The target was a tyrosine-type recombinase/integrase from Trichocoleus: MKIDGHGQAKVLTSYEIAKLFKALEGDRDRALFGICLYTGCRISEACSMLTTDAYDAVGVRTKMTLRKANTKGKQETRQIPVNSVLKGYLETYRAGAGDQQLTAKKTNF

The starting binder was a 115-residue nanobody (VHH): EVQLVESGGGLVQAGESLRLSCAASGSIASALEVGWYRQPPGKQREGVAAIRKSGKENYAESVKGRFAISKANAKNTVYLQMNSLRPEDTAVYYCKVLRGYTSYWGQGTQVTVSS

Computed backbone of the complex, before any changes:
Amino acid sequence: MKIDGHGQAKVLTSYEIAKLFKALEGDRDRALFGICLYTGCRISEACSMLTTDAYDAVGVRTKMTLRKANTKGKQETRQIPVNSVLKGYLETYRAGAGDQQLTAKKTNF
Amino acid sequence: EVQLVESGGGLVQAGESLRLSCAASGSIASALEVGWYRQPPGKQREGVAAIRKSGKENYAESVKGRFAISKANAKNTVYLQMNSLRPEDTAVYYCKVLRGYTSYWGQGTQVTVSS
């Protein structure tokens, strides 16, 4: 929540961000949190990403695709650059997760 | 911290082969992933090949069947064998090592494939 016109915009410090990541228990949660933190998307949007939205065959894409379903069931997409910190969390999740953890024909996070 | 030094790049004719090497200053056996990326002229850096700690290998579709990644843990060295080179393989090739949440990159080695 932000209060327009009277409140100061709340900006998390690097220290506060590091504390939030440390409180998470796993690489998946850190990657999802990082997506939300650095893109501003809702957790439901991050959780509905396909692996091909963030990863190519080898690694993390330079831009990732976020998908947003509206209330009419239509899907809107946008491409957002992946910064270096988010890239680290995404790379680590992919490298550690293995194909067995997301075995569907089209895998979500 | 891991320092990486690539070598083996150069100018070759289409259809020829090159082998790139990447010497790491630290152990790559503990790395979650090691890989090769490339930056073609005027384009974004793209993934070429990677090998996970599990041994699983991944390749970009454009290089499948032509390129092979390998590593020698005892030598802390990552290799990329590039066969049947094409002009579109022309790029600066970078080695990458992922340890923890940090990727370490080499300085790059130029590969130029003339028609």

The target site was mostly helical, with acidic D27, E91 and D99, basic K87 and R94, and uncharged G88, Y89, T92 and A95. A target loop added A57, V58 and G59. Numbering runs sequentially along each chain and follows no antibody scheme. All structures and outcomes here were predictions, with no experimental measurements behind them.

Each design was made from the best one so far, called the parent. The first parent was the starting nanobody, which could not be placed on the target with confidence.

## Design 1

The substitutions were K56->R and Y59->F in CDR2 and G100->R in CDR3, where no contacts could yet be assigned. The predicted interaction gained greatly in strength, and this design became the parent. R56 formed a salt bridge with target D99, while R100 formed one with target D27 and lay against T92. F59 only grazed the target loop. Pairing arginines with acids probably helped, although no substitution was tested alone.

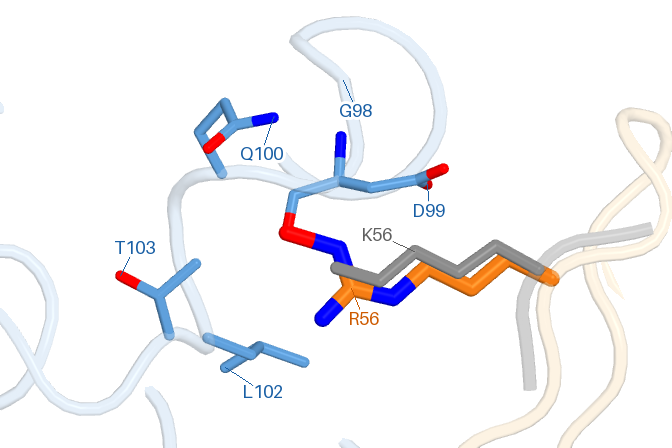
K56->R near target D99 and T103, with the old side chain gray, the new one orange and target residues blue. Here and below, any dashes link polar atoms that lie close in one sampled model; some don't hold up in repeat predictions, and the text doesn't count them.

## Design 2

Y101->G removed a CDR3 tyrosine that hydrogen-bonded to target D27 and R30 and rested against R30, Y89 and T92. Introducing it lowered predicted binding sharply, and no reliable pose remained. Glycine offered no side chain for packing, and its flexibility may have loosened this position's backbone hydrogen bond to target T92.

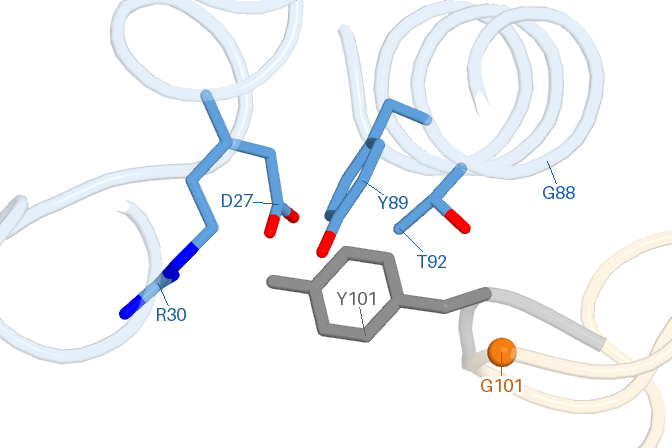
Y101->G beside target D27, R30, Y89 and T92.

## Design 3

L32->P changed a CDR1 leucine lying against target T92, and S54->N a CDR2 serine with no steady contact. Computed affinity turned out lower. N54 gained a hydrogen bond to target D99, but P32 only brushed target A95. Lost packing, or proline's constraint on the loop, may have outweighed the new bond.

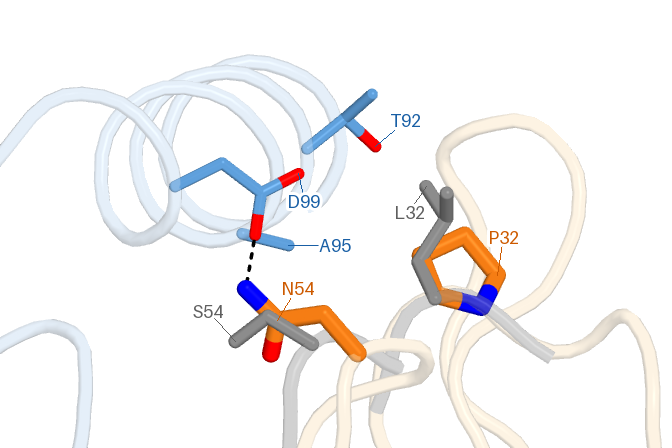
L32->P and S54->N with target T92, A95 and D99.

## Design 4

R52->S in CDR2 came with K96->G in CDR3. R52 had formed a salt bridge with target D99 and hydrogen bonds to the target backbone at R94 and G98, while K96 had paired with target E91. The substitutions were predicted to be highly detrimental, and the binder lost its defined pose. Removing two partners for the target's acids was the likely cause.

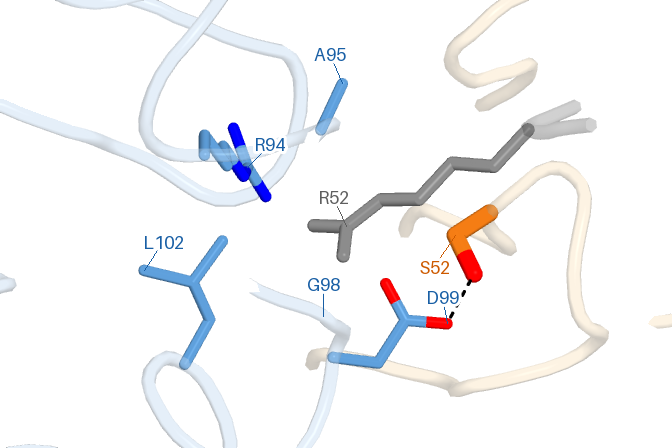
R52->S near target R94, G98 and D99.

## Design 5

N58->W enlarged a CDR2 residue that skimmed target A57, V58 and R94. The modelled interaction lost much strength against the parent. W58 settled against target V58, but binder R52 lost its packing on target R94. The bulky ring apparently made one contact at the expense of a more useful one.

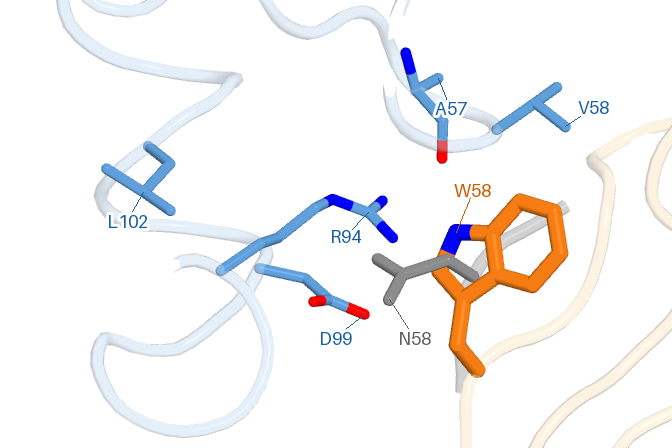
N58->W beside target A57, V58 and R94.

## Design 6

R56->K, R100->K and Y101->R altered the salt bridges to target D99 and D27 and the ring beside target R30 and Y89. Introducing them lowered predicted binding steeply and left no dependable pose. Lysine keeps arginine's charge but has fewer hydrogen-bonding options, and R101 may have been repelled by target R30. These effects could not be separated.

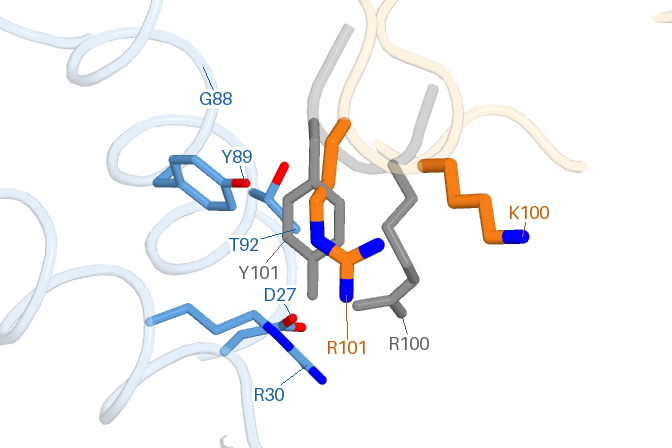
Y101->R and R100->K with target D27, R30, Y89 and T92.

## Design 7

R56->S shortened a salt-bridge partner of target D99, and Y101->M replaced the tyrosine bonded to target D27 and R30. Computed affinity turned out far lower. S56 made only a hydrogen bond to target D99. M101 lay against target G88 and Y89 and kept the backbone bond to T92, but lacked the tyrosine's side-chain hydrogen bonds. Either substitution could have been responsible.

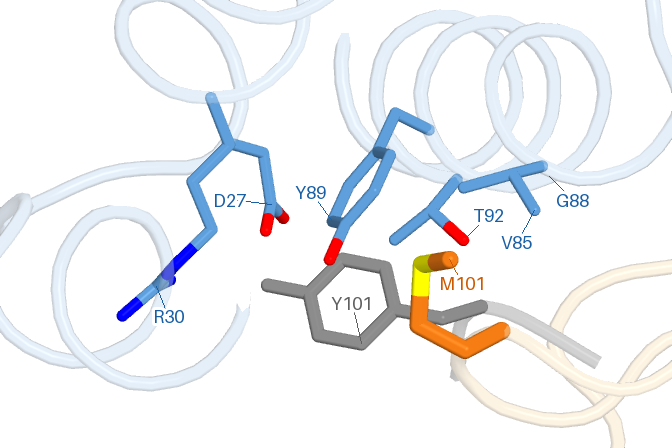
Y101->M among target D27, R30, G88, Y89 and T92.

## Design 8

A31->F changed a CDR1 residue with no steady contact, and Y101->V again replaced the tyrosine that reached target D27 and R30. The pair was predicted to be beneficial, and this design became the parent.

V101 packed against target G88 and Y89 and kept the backbone bond to T92. F31 found no lasting contact, and binder R56 lost its salt bridge while still touching target D99. The contacts did not explain the gain, since M101 had made the same ones as V101. Beta-branched valine may have steadied the backbone, or F31 may have acted indirectly.

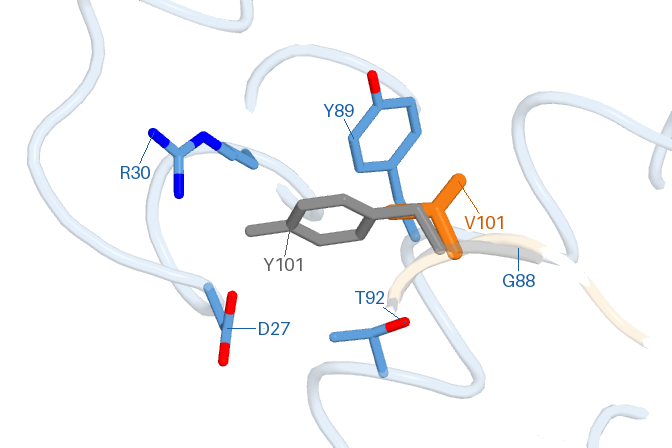
Y101->V among target D27, R30, G88, Y89 and T92.

## Design 9

R56->H and R100->N replaced the arginine resting on target D99 and the one paired with target D27. The predicted interaction was much weaker than the new parent's, with no trustworthy pose. These shorter, largely neutral side chains probably served the two acids poorly.

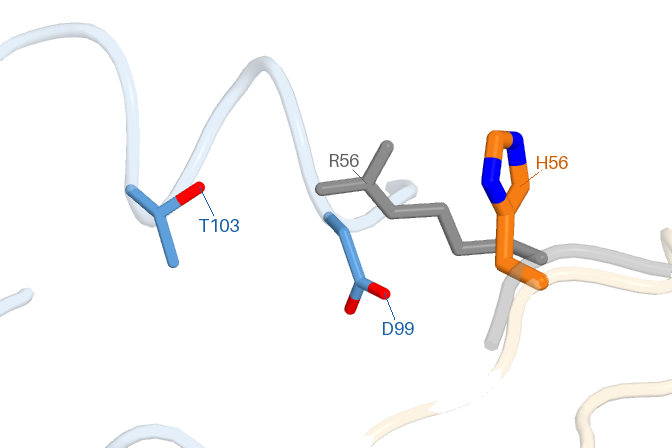
R56->H near target D99 and T103.

## Design 10

L98->D changed a CDR3 leucine that lay against target E91. This single substitution lowered predicted binding drastically, and the binder could no longer be placed reliably. Aspartate likely gave up the leucine's packing while setting one negative charge beside another.

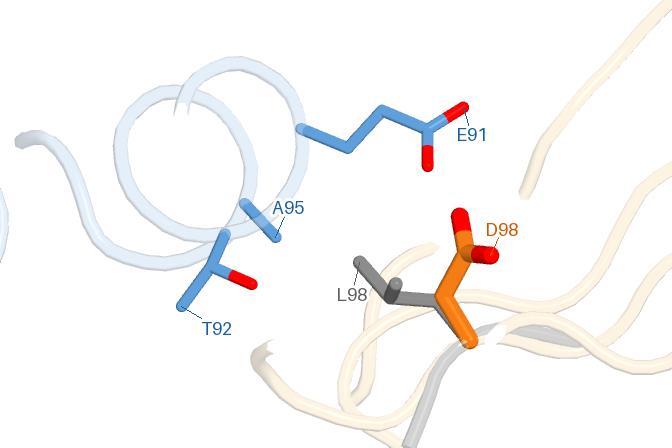
L98->D, laid onto the parent's pose, with target E91, T92 and A95.

## Design 11

R52->K changed the arginine that lay along target R94 and A95 and paired with D99, while L98->F enlarged the leucine on target E91. Modelled affinity turned out far lower, and no clear pose emerged. Keeping the charge at one position and the hydrophobicity at the other was not enough, suggesting that shape mattered for at least one.

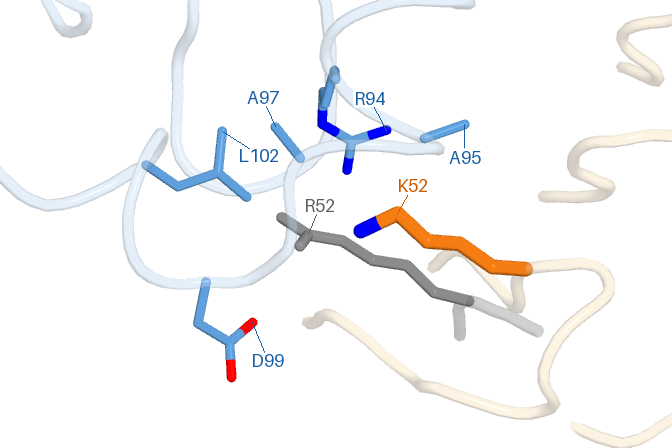
R52->K near target R94, A95 and D99.

## Design 12

R52->G removed the side chain spanning target R94, A95 and D99, and S54->A trimmed a serine that grazed target D99. The pair was predicted to be detrimental. Neither new residue held a steady contact, so the lost arginine interactions plausibly explained the decline. A pose survived, however, so R52 was not essential for placing this binder.

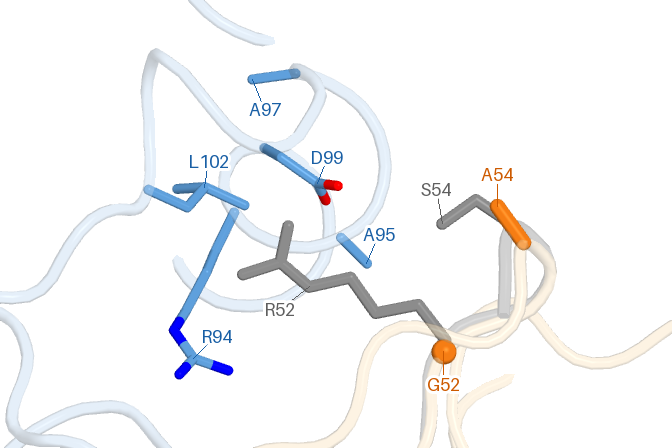
R52->G and S54->A with target R94, A95 and D99.

## Design 13

L32->K and R56->N changed residues that rested on target T92 and D99, respectively. The computed interaction lost a great deal of strength, and the pose became uncertain. Lysine may have carried a charge into a spot suited to nonpolar packing, while asparagine lacked arginine's reach and charge.

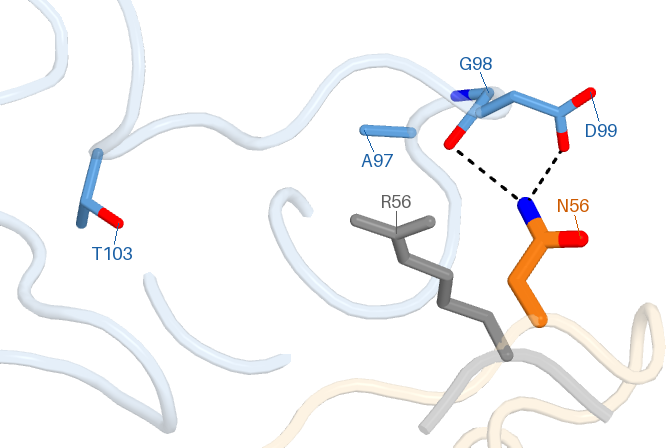
R56->N near target G98, D99 and T103.

## Design 14

A50->Y and N58->V changed CDR2 residues in slight contact with target V58, and R100->H replaced the partner of target D27. Introducing all three lowered predicted binding severely, leaving no convincing pose. Crowding at the target loop and loss of the salt bridge were both plausible causes.

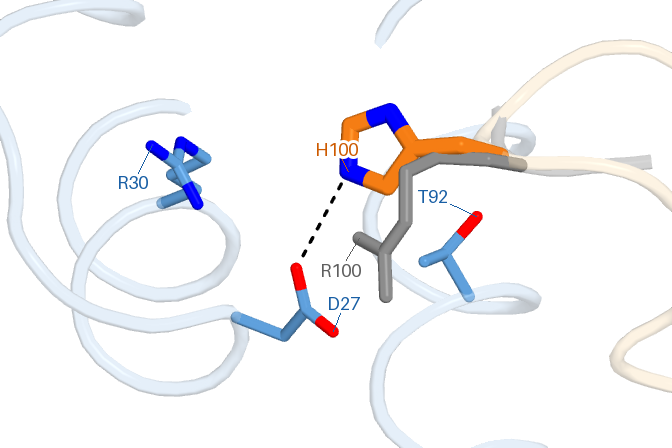
R100->H beside target D27, R30 and T92.

## Design 15

N58->T put a branched residue where asparagine had skimmed the target loop, and R100->G restored the starting glycine where arginine had engaged target D27 and T92. Predicted affinity turned out much lower, with no settled pose. This fitted an anchoring role for R100, although threonine may also have contributed.

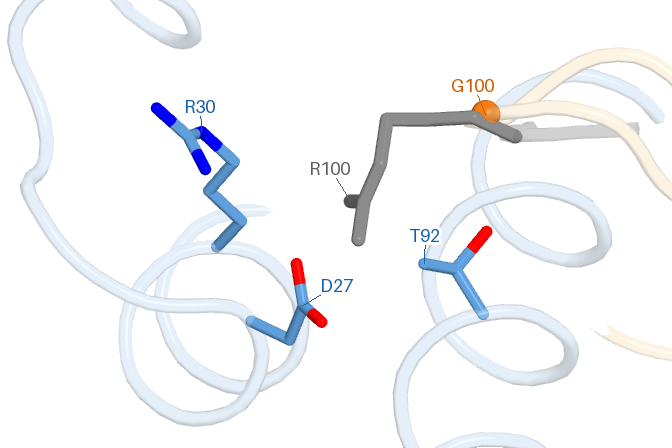
R100->G beside target D27, R30 and T92.

## Design 16

N58->G removed the side chain that lightly touched target A57, V58 and R94. It was predicted to be beneficial, and this design became the parent. G58 still brushed target A57 and V58, and binder R56 regained its salt bridge with target D99. Glycine's small size or backbone freedom probably let neighbouring CDR2 residues settle better, whereas tryptophan here had disturbed one.

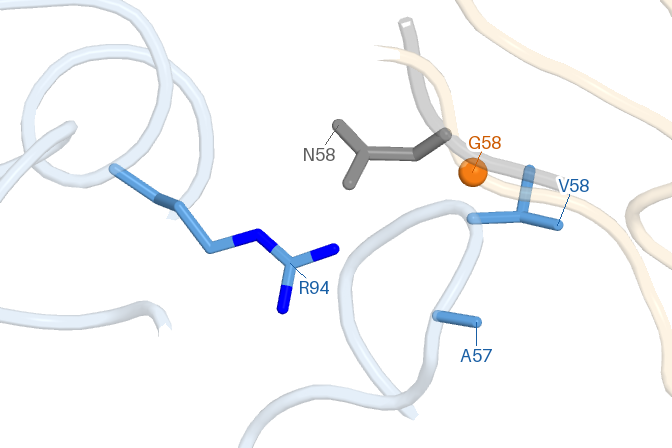
N58->G beside target A57, V58 and R94.

## Design 17

R52->Y and R56->S replaced both arginines paired with target D99. The modelled interaction fell far below the parent's. Y52 hydrogen-bonded to target R94 and the V58 backbone and lay against A95, but S56 made no steady contact. Binder E33 also came close to the like charge of target E91. The new hydrogen bonds apparently could not offset the poorer electrostatics.

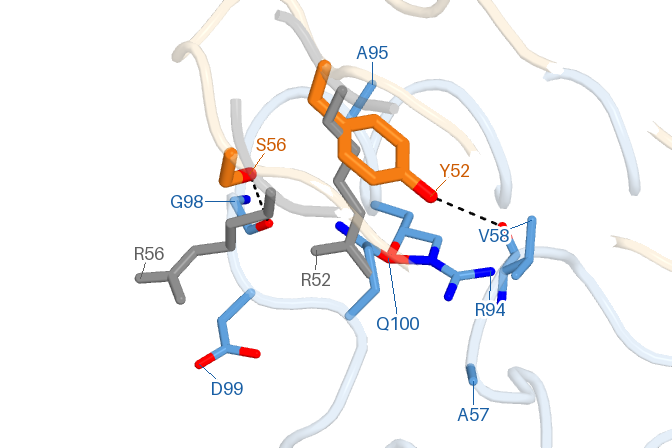
R52->Y and R56->S with target V58, R94, A95 and D99.

## Design 18

S54->K replaced a serine now hydrogen-bonded to target D99, and R56->L an arginine that paired with that acid and rested on target T103. Introducing them lowered predicted binding. L56 still lay against target D99, while K54 only grazed target G96. Nonpolar contact was probably a poor replacement for polar bonds to a carboxylate, and the lysine supplied no substitute salt bridge.

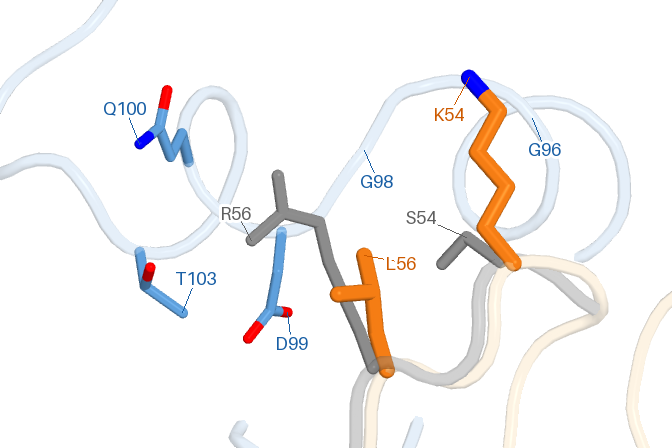
R56->L and S54->K with target G96, D99 and T103.

## Design 19

R52->Q and R56->Q exchanged the two arginines on target D99 for neutral amides. Computed affinity turned out far lower, and no reliable pose was found. Glutamine can donate hydrogen bonds, so the loss suggested that arginine's charge and reach mattered here.

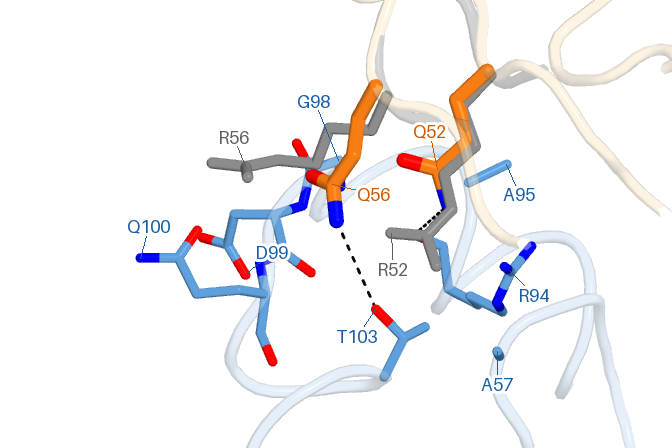
R56->Q and R52->Q with target R94, A95, D99 and T103.

## What the predictions favored

Design 16 was the best overall, with a confidently modelled interface and far better predicted binding than the start. It carried K56->R, Y59->F, G100->R, A31->F, Y101->V and N58->G.

Its sequence was: EVQLVESGGGLVQAGESLRLSCAASGSIASFLEVGWYRQPPGKQREGVAAIRKSGREGFAESVKGRFAISKANAKNTVYLQMNSLRPEDTAVYYCKVLRRVTSYWGQGTQVTVSS

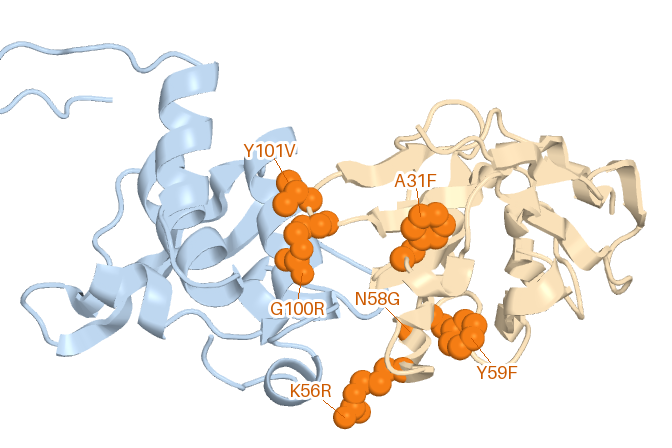
The final complex, with the target pale blue, the binder pale orange and side chains that differ from the start as orange spheres.

The predictions favored a binder that met the target's acids with long, positive side chains. Binder R52 and R56 formed salt bridges with target D99, supported by a hydrogen bond from binder S54. Binder R100 paired with target D27, while binder K96 and S103 gave target E91 a salt bridge and a hydrogen bond. Every design that replaced one of these arginines fared worse, although each also carried another substitution.

Around the charges, the predictions favored aliphatic packing: binder L32 on target T92, binder L98 on target E91, and binder V101 on target G88 and Y89, with its backbone bonded to target T92. At binder position 58, beside the target loop, glycine did best among the residues tried.

The clearest things to avoid, each tested alone, were tryptophan at binder position 58, aspartate at 98 and glycine at 101. The combined substitutions also argued against shortening or neutralizing the arginines that faced target D27 and D99.